A tryptophan sits on a loop of this bacterial lipocalin-like domain-containing protein, in a site where aromatic and aliphatic side chains mingle with many acidic ones. Here a nanobody is varied against that surface, with each round built on the running best. All structures and binding outcomes are computed, not measured.

Target: MEHLVQTKIKPFVGKWSILEMEAWDREYVNMEVPGYFSFNKDGRGSFQFGLVRGEMDCRLENVGGKARIEFSWEGQDELDPVNGRGWAVIEDEELRGRIFLHLGDDSGFRATRS

Starting nanobody: QVQLVETGGGLVQPGGSLRLSCTASGFSISDHSMHWVRQAPGKGLEWLSGIIPEDDKTFYADSVKGRFTISRDNAKNTLYLQMNSLQPDDTAVYFCAKPRKGFGPRGFDYWGQGTQVTVSS

Predicted structure:
């Protein structure tokens, strides 16, 4: 149902510059490239912060009456293959959510449109 | 067993210099990014600098850029931080860090006691 994903995912589409993560300093988040989450119309996306980067497969959910983008991802932490999941909502014009490493740590994040 | 041992801290006057060393055992520093972080009194951890295996490319926090230089000697399995133009705000315990699979401060492994740097006039 790609057209349904595209229609309801539209508020999330685009590139979001990370403002803050719980687990990492802002300057580490921006160490290699400016940290970001990017969502495409087709329900795919990508992110990088510090040396962690991944490709996302996104689904839209309704949680407590609010649209929530949920995703699984695969990528790398430096040279190590890693994968995980996460979610985000839009609140006060910010992307706010959480990203999880499979069998590892997790962190909240806030981001603003690029 | 992975171990990181920081040395080279001490008391210096403002404007002074110190060189910190971090000797690793149990793994090769050439295979990982290596980082310096610090913890000032009453504050959280602050990331300062990193060096990655790809041609030893280096990165710095704005607060230390131009004053601190990260480097490593892979044959000695030792990471360095050359600190110049030190100021009282640089007073902290300094740790070297090896990445762990994971995110954030909990994504770095801190294995030593750190080394104290005190900048005081």
């Amino acid at each position: 149902m790609e057209h349904l994903v595209q229609t309801k995912i539209k508020p999330f589409v685009g590139k979001w510059s990370i403002l803050e993560m719980e687990a990492w300093d802002r300057e580490y988040v921006n160490m290699e490239v400016p940290g970001y989450f990017s969502f495409n119309k087709d329900g795919r996306g990508s992110f990088q912060f510090g040396l962690v980067r991944g490709e996302m497969d996104c689904r839209l959910e309704n949680v407590g009456g609010k649209a929530r983008i949920e995703f699984s991802w695969e990528g790398q932490d430096e040279l190590d293959p890693v994968n995980g999941r996460g979610w985000a909502v839009i609140e006060d014009e910010e992307l706010r959510g959480r990203i999880f490493l499979h069998l590892g740590d997790d962190s909240g994040f806030r981001a603003t449109r690029s | 067993q992975v171990q990181l041992v920081e040395t080279g801290g001490g008391l210096v006057q403002p404007g002074g210099s110190l060189r910190l060393s971090c000797t690793a055992s149990g793994f090769s520093i050439s295979d990982h990014s290596m980082h310096w972080v610090r913890q000032a009194p009453g504050k959280g951890l602050e990331w300062l600098s990193g060096i990655i295996p790809e041609d030893d490319k280096t990165f710095y926090a704005d607060s230390v850029k131009g004053r601190f230089t990260i480097s490593r000697d892979n044959a000695k399995n030792t990471l360095y931080l050359q600190m110049n133009s030190l100021q009282p705000d640089d007073t902290a315990v300094y740790f070297c860090a090896k990445p762990r699979k994971g995110f954030g401060p909990r994504g770095f492994d801190y294995w030593g006691q750190g080394t104290q740097v005190t900048v005081s006039s």

Numbering is sequential along each chain, not by an antibody scheme. Every substitution is in the nanobody's binding loops, CDR1 to CDR3.

Round 1 makes H32Y+G104T+P105L. H32 in CDR1 grazes target E78, and the two CDR3 residues graze A23 and W24. Predicted binding is weaker. L105 gains contact with target D25 and Y28, so the contacts don't explain the loss.

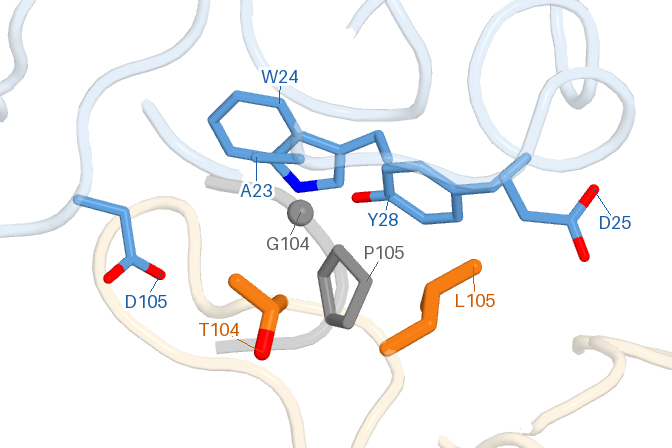
P105L and G104T near target W24, D25 and Y28, with old side chains gray, new ones orange and target residues blue. Throughout, dashed lines are the polar contacts of just the one model drawn; a bond that most other predictions lack is treated as absent in the text.

Round 2 tries S33A+P53V+P99F, one per loop. S33 hydrogen-bonds to target E78, which both prolines brush. Predicted affinity increases greatly, and this becomes the running best. A33 keeps a backbone hydrogen bond to E78, V53 meets target L79, and F99 meets Y28, while binder F103 loses its packing against W24 and L101. The new hydrophobic contacts may help, though no substitution is isolated.

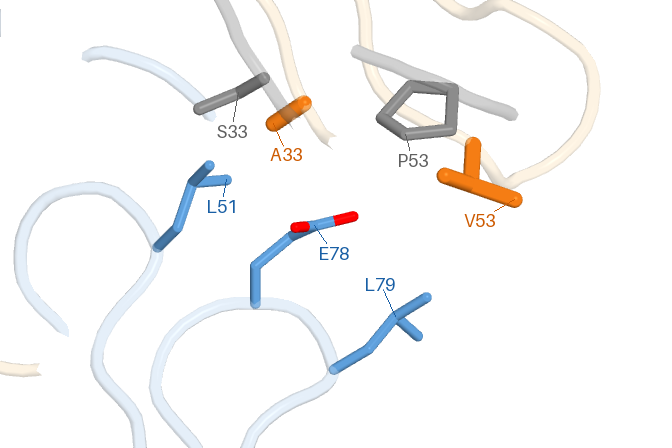
S33A and P53V beside target L51, E78 and L79.

Round 3 brings A33D+F99I+F103Y. A33 lies against target E78, F99 against Y28, and F103 against G104 and D105. The variant is a far poorer predicted binder, and the model cannot place it reliably. Repulsion between the new aspartate and E78 is one possible cause.

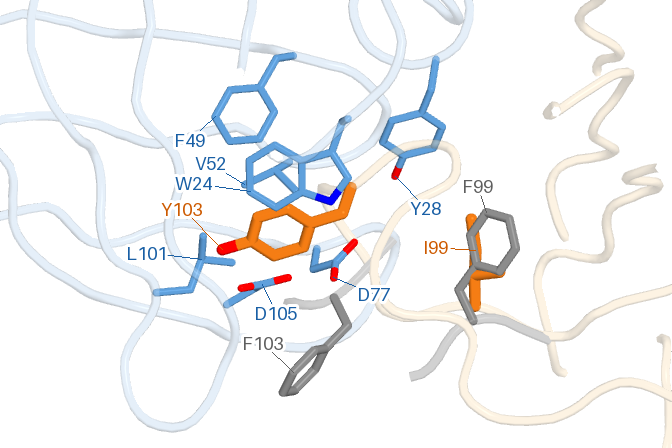
F103Y and F99I, overlaid on the earlier pose, near target W24, Y28 and D105.

In round 4, D31N+H35F+I52Y replaces residues that respectively skim target L79, touch M31 and touch L51. Predicted affinity decreases sharply. No dependable complex emerges, so crowding by the larger rings is only a guess.

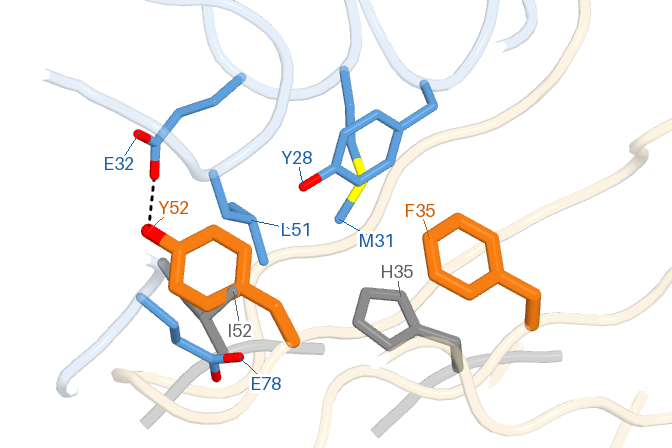
I52Y and H35F near target Y28, M31 and L51.

Round 5 tests I52T+K101I+F103D. I52 touches target L51, K101 contacts D80, P81 and V82, and F103 contacts W24, G104 and D105. Predicted binding is stronger, and all three substitutions join the running best. The nanobody shifts: T52 touches target L51 and E78, the backbone at binder 53 and 54 hydrogen-bonds to E78, and binder H32 bonds to D80. I101 and D103 make only glancing contacts, so the gain may come from the new seating.

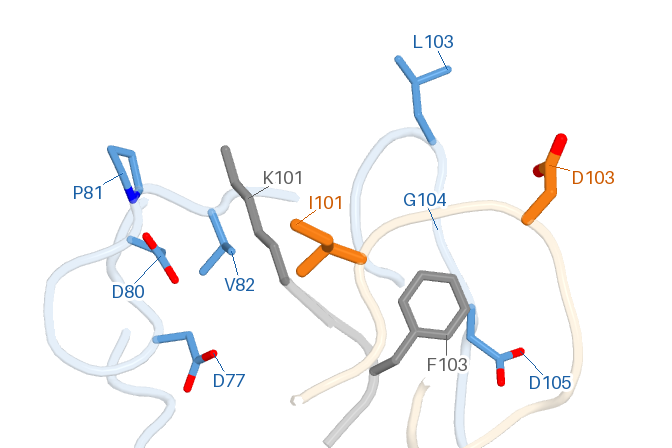
K101I and F103D near target D80, V82 and L103.

Round 6 makes F59W+F99G+G102D. F59 in CDR2 rests on target M31 and E32, and G102 skims L103 to D105. F99 now nestles in a largely hydrophobic patch: target W24, Y28, F49, V52, D77 and L101. The set is predicted to be strongly deleterious and yields no reliable structure. Glycine presumably leaves that patch unfilled.

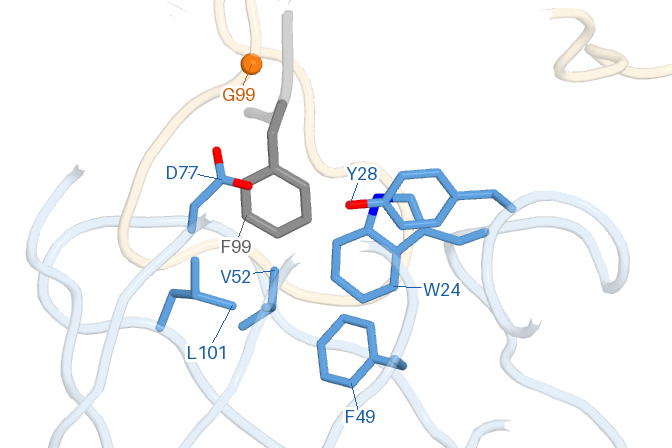
F99G, overlaid on the earlier pose, among target W24, Y28 and F49.

Round 7 is V53W+E54K+F99P. V53 and E54 make backbone bonds to target E78, V53 also touches L79, and F99 fills the patch. By the model, this variant is far less likely to bind, and its placement is uncertain. Losing the ring may outweigh any charge relief from lysine near E78.

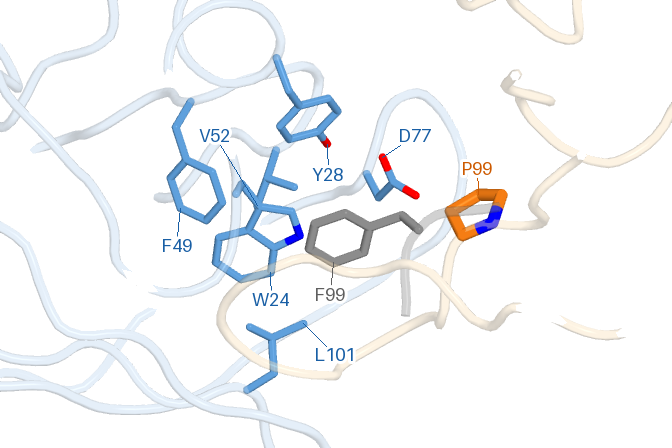
F99P, overlaid on the earlier pose, among target W24, Y28 and V52.

In round 8, T52N+F99V+G102A changes the threonine on target L51 and E78, the ring in the patch and the glycine near G104. Predicted binding is much weaker. There is no trustworthy pose to inspect, but valine is probably too short to span the patch.

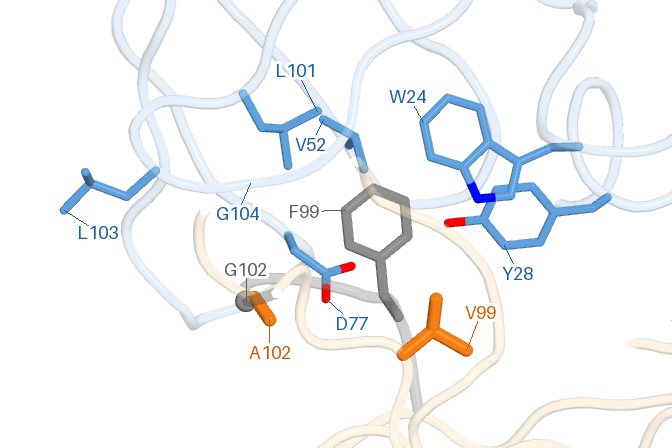
F99V and G102A, overlaid on the earlier pose, near target W24, Y28 and G104.

Round 9 tries H32F+R100Y+G102K. H32 hydrogen-bonds to target D80, R100 leans on D105, and G102 lies nearby. Predicted affinity decreases steeply. The nanobody docks differently, with Y100 on target E32 and neither F32 nor K102 holding a contact. Giving up polar partners for the two aspartates may unseat it.

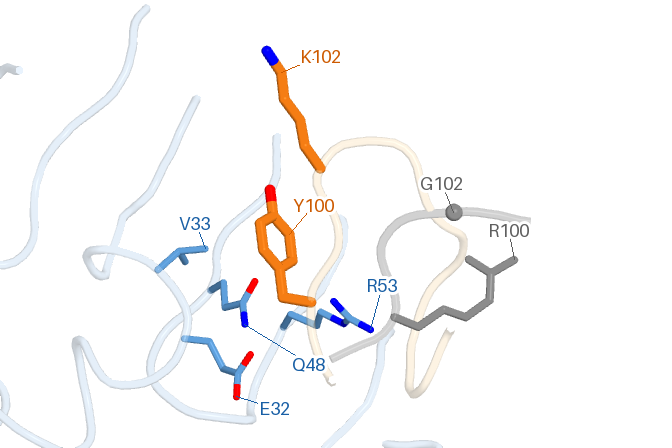
R100Y and G102K near target E32, Q48 and R53, with the old binder overlaid on the new pose.

Round 10 combines D55G+F99M+R100K. D55 has no lasting contact, F99 occupies the patch, and R100 touches target D105. The result is a much poorer predicted binder, with no settled pose. Flexible methionine may be an inadequate stand-in for a flat ring.

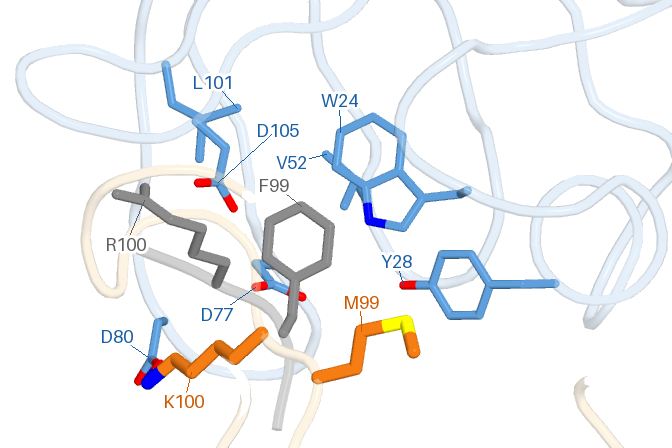
F99M and R100K near target W24, Y28 and D105.

Round 11 makes F59A+D103L+G107Y. F59 covers target M31 and E32, D103 grazes target L103, and G107 in CDR3 makes backbone hydrogen bonds to W24 and D105. Predicted binding is far weaker. In a shifted pose, A59 keeps only M31 and Y107 has no stable contact, suggesting that lost packing and lost hydrogen bonds both contribute.

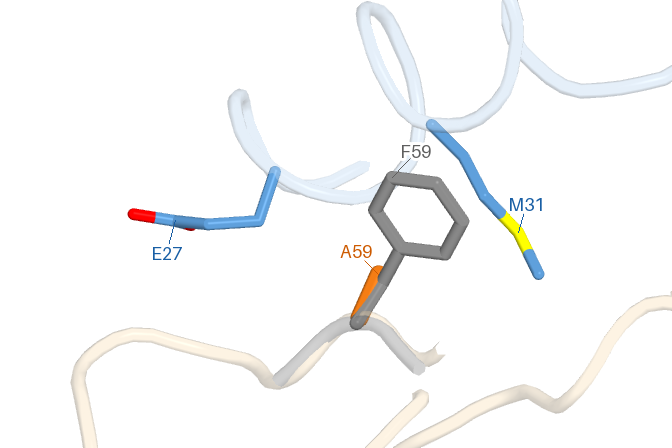
F59A near target E27 and M31, with the old binder overlaid on the new pose.

Round 12 tests V53R+K57N+F99W. V53 sits by target E78 and L79, K57 has no steady partner, and F99 is in the patch. The combination is predicted to be highly deleterious. R53 gains a salt bridge to target D80, but binder H32 loses its bond there, and W99 keeps only W24 and Y28. Tryptophan may be too bulky to settle in.

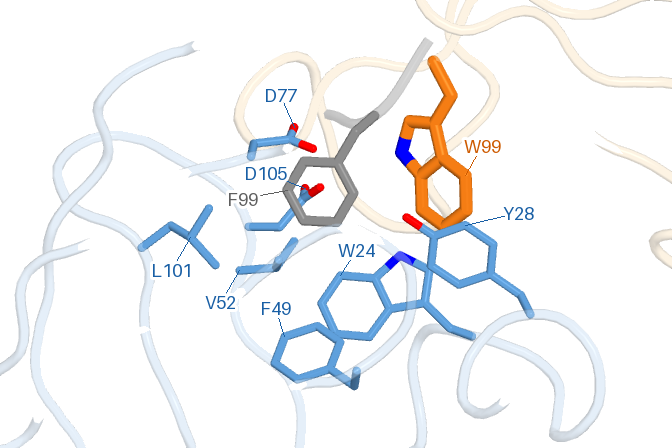
F99W among target W24, Y28, F49 and V52.

Round 13 brings F99L+R106S+G107M, replacing the ring in the patch, an arginine skimming target E22, A23 and D105, and the glycine bonded to W24 and D105. Predicted affinity decreases. S106 adds a backbone bond to target L103, but L99 merely brushes Y28, D77 and D105, and M107 loses contact. Those losses probably outweigh the new bond.

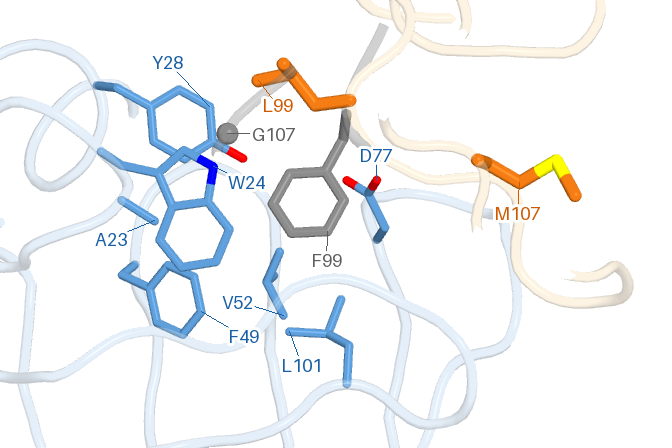
F99L and G107M near target A23, W24 and Y28.

In round 14, A33S+T52I+F99P restores three starting residues. A33 and T52 lie by target L51 and E78, and F99 lies in the patch. The model finds binding much less likely. S33 regains its hydrogen bonds to E78 and I52 touches L51, but P99 makes no lasting contact, which points again to the missing ring.

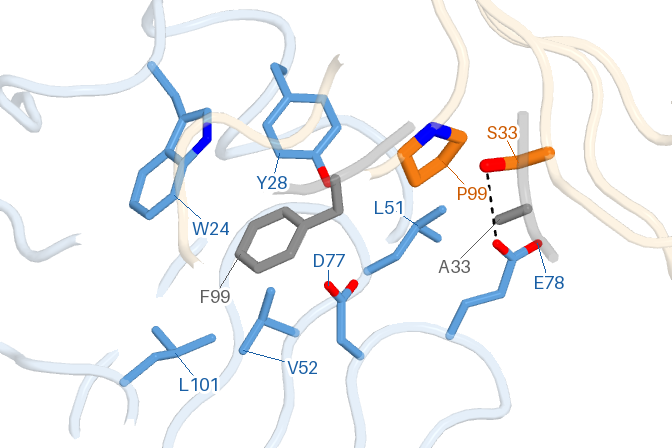
F99P and A33S near target W24, Y28 and E78.

Round 15 is H35M+V53R+E54H. H35 touches target Y28 and M31, while V53 and E54 hold E78 through the backbone. Predicted binding is much weaker. Those contacts survive and R53 bridges to target D80, but the pose shifts, parting binder H32 from D80 and F99 from F49 and V52. That displacement may cost more than the salt bridge repays.

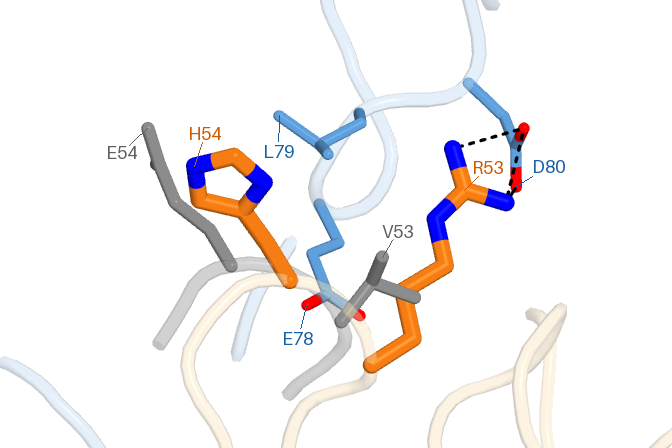
V53R and E54H beside target E78, L79 and D80.

Round 16 tries T52Y+F59Y+F99R. T52 contacts target L51 and E78, F59 contacts M31 and E32, and F99 contacts the patch. This is a far poorer predicted binder, without a credible docking. Despite target D77, the patch is probably too oily for arginine.

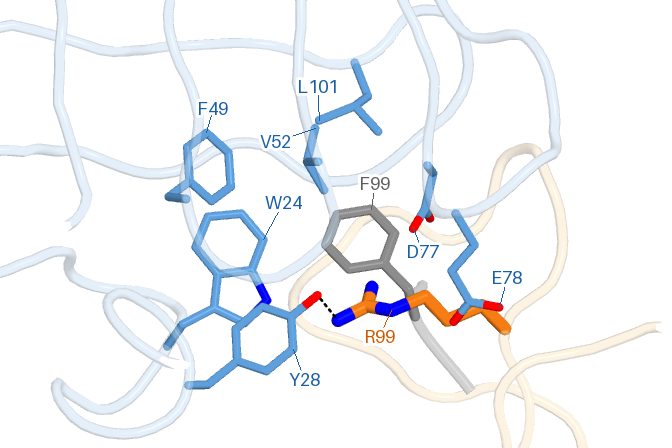
F99R among target W24, Y28 and D77.

Round 17 makes P105H+G107I+F108V. P105 brushes target D105, G107 bonds to W24 and D105, and F108 rests against W24 and Y28. Predicted affinity decreases greatly, and the complex is unresolved. A branched residue at 107 might distort the loop, while valine removes an aromatic partner.

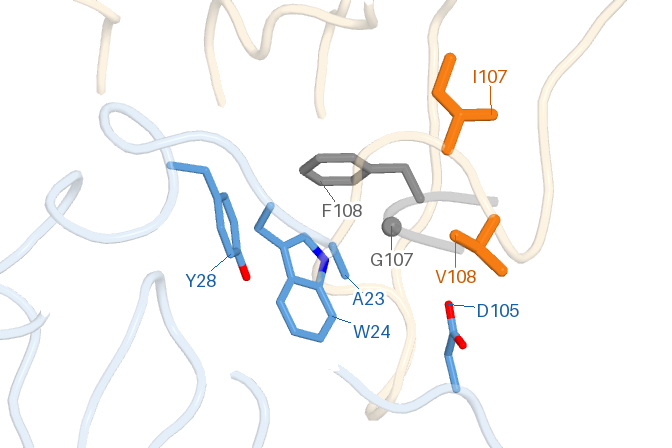
G107I and F108V, overlaid on the earlier pose, near target W24, Y28 and D105.

Round 18 combines D31R+F99M+G107F. D31 grazes target D80, F99 fills the patch, and G107 bonds to W24 and D105. The set is predicted to be deleterious. R31 still only grazes D80, M99 reaches just W24 and Y28, and F107 trades the hydrogen bonds for contact with W24. A less filled patch is a plausible cause.

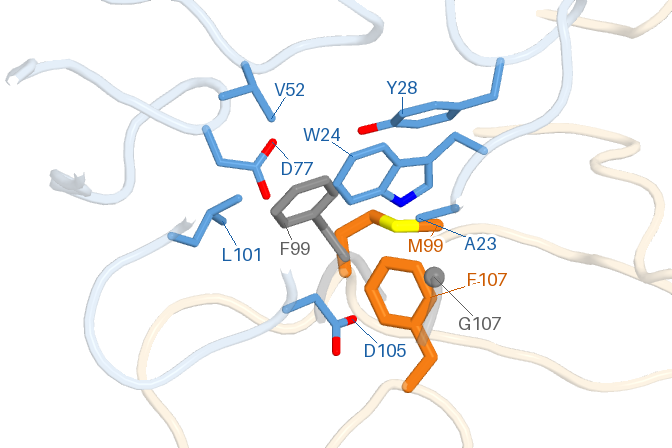
F99M and G107F near target W24, Y28 and D105.

Round 19 tests A33Y+F59V+P105N. A33 lightly touches target L51 and E78, F59 covers M31 and E32, and P105 skims D105. Binding is far less likely, by the model, which offers no reliable arrangement. Tyrosine may not fit at 33, and valine may cover M31 poorly.

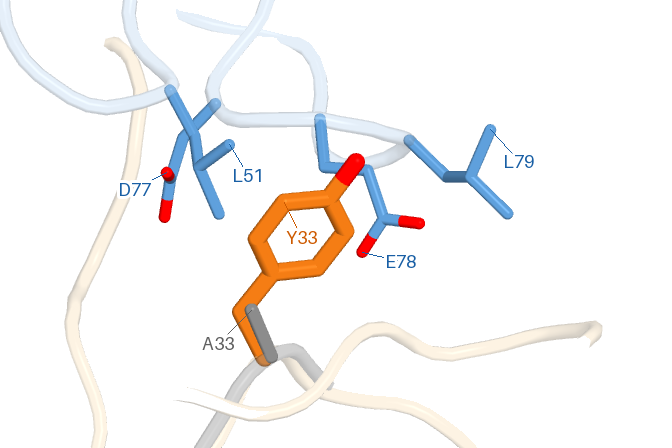
A33Y, overlaid on the earlier pose, near target L51, E78 and L79.

The best design overall comes from round 5. It carries S33A+I52T+P53V+P99F+K101I+F103D and is a far better predicted binder than the start, with a confidently modelled interface.

Final nanobody: QVQLVETGGGLVQPGGSLRLSCTASGFSISDHAMHWVRQAPGKGLEWLSGITVEDDKTFYADSVKGRFTISRDNAKNTLYLQMNSLQPDDTAVYFCAKFRIGDGPRGFDYWGQGTQVTVSS

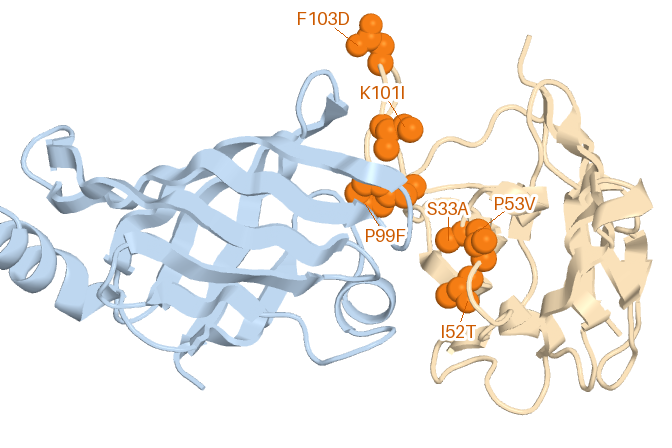
The final complex, with the target pale blue, the binder pale orange and side chains that differ from the start as orange spheres.

Because substitutions always come in threes, preferences at single positions are inferences. Most consistently, the predictions favor phenylalanine at binder position 99, seated among target W24, Y28, F49, V52, D77 and L101. Every variant that replaces it, whether with something smaller, larger or charged, fares worse. Around it, the rings of binder H35, F59, F108 and framework W47 cover target W24, Y28 and M31, while glycine at 107 makes backbone bonds to W24 and D105.

Along target E78 to D80, the predictions favor compact binder residues (A33, T52 and V53), backbone hydrogen bonds from CDR2, and histidine at 32 to meet D80. They argue against bulk at 33, 52 and 107, and against adding positive charge simply because the target is acidic: both R53 variants form a salt bridge, yet both are much poorer predicted binders.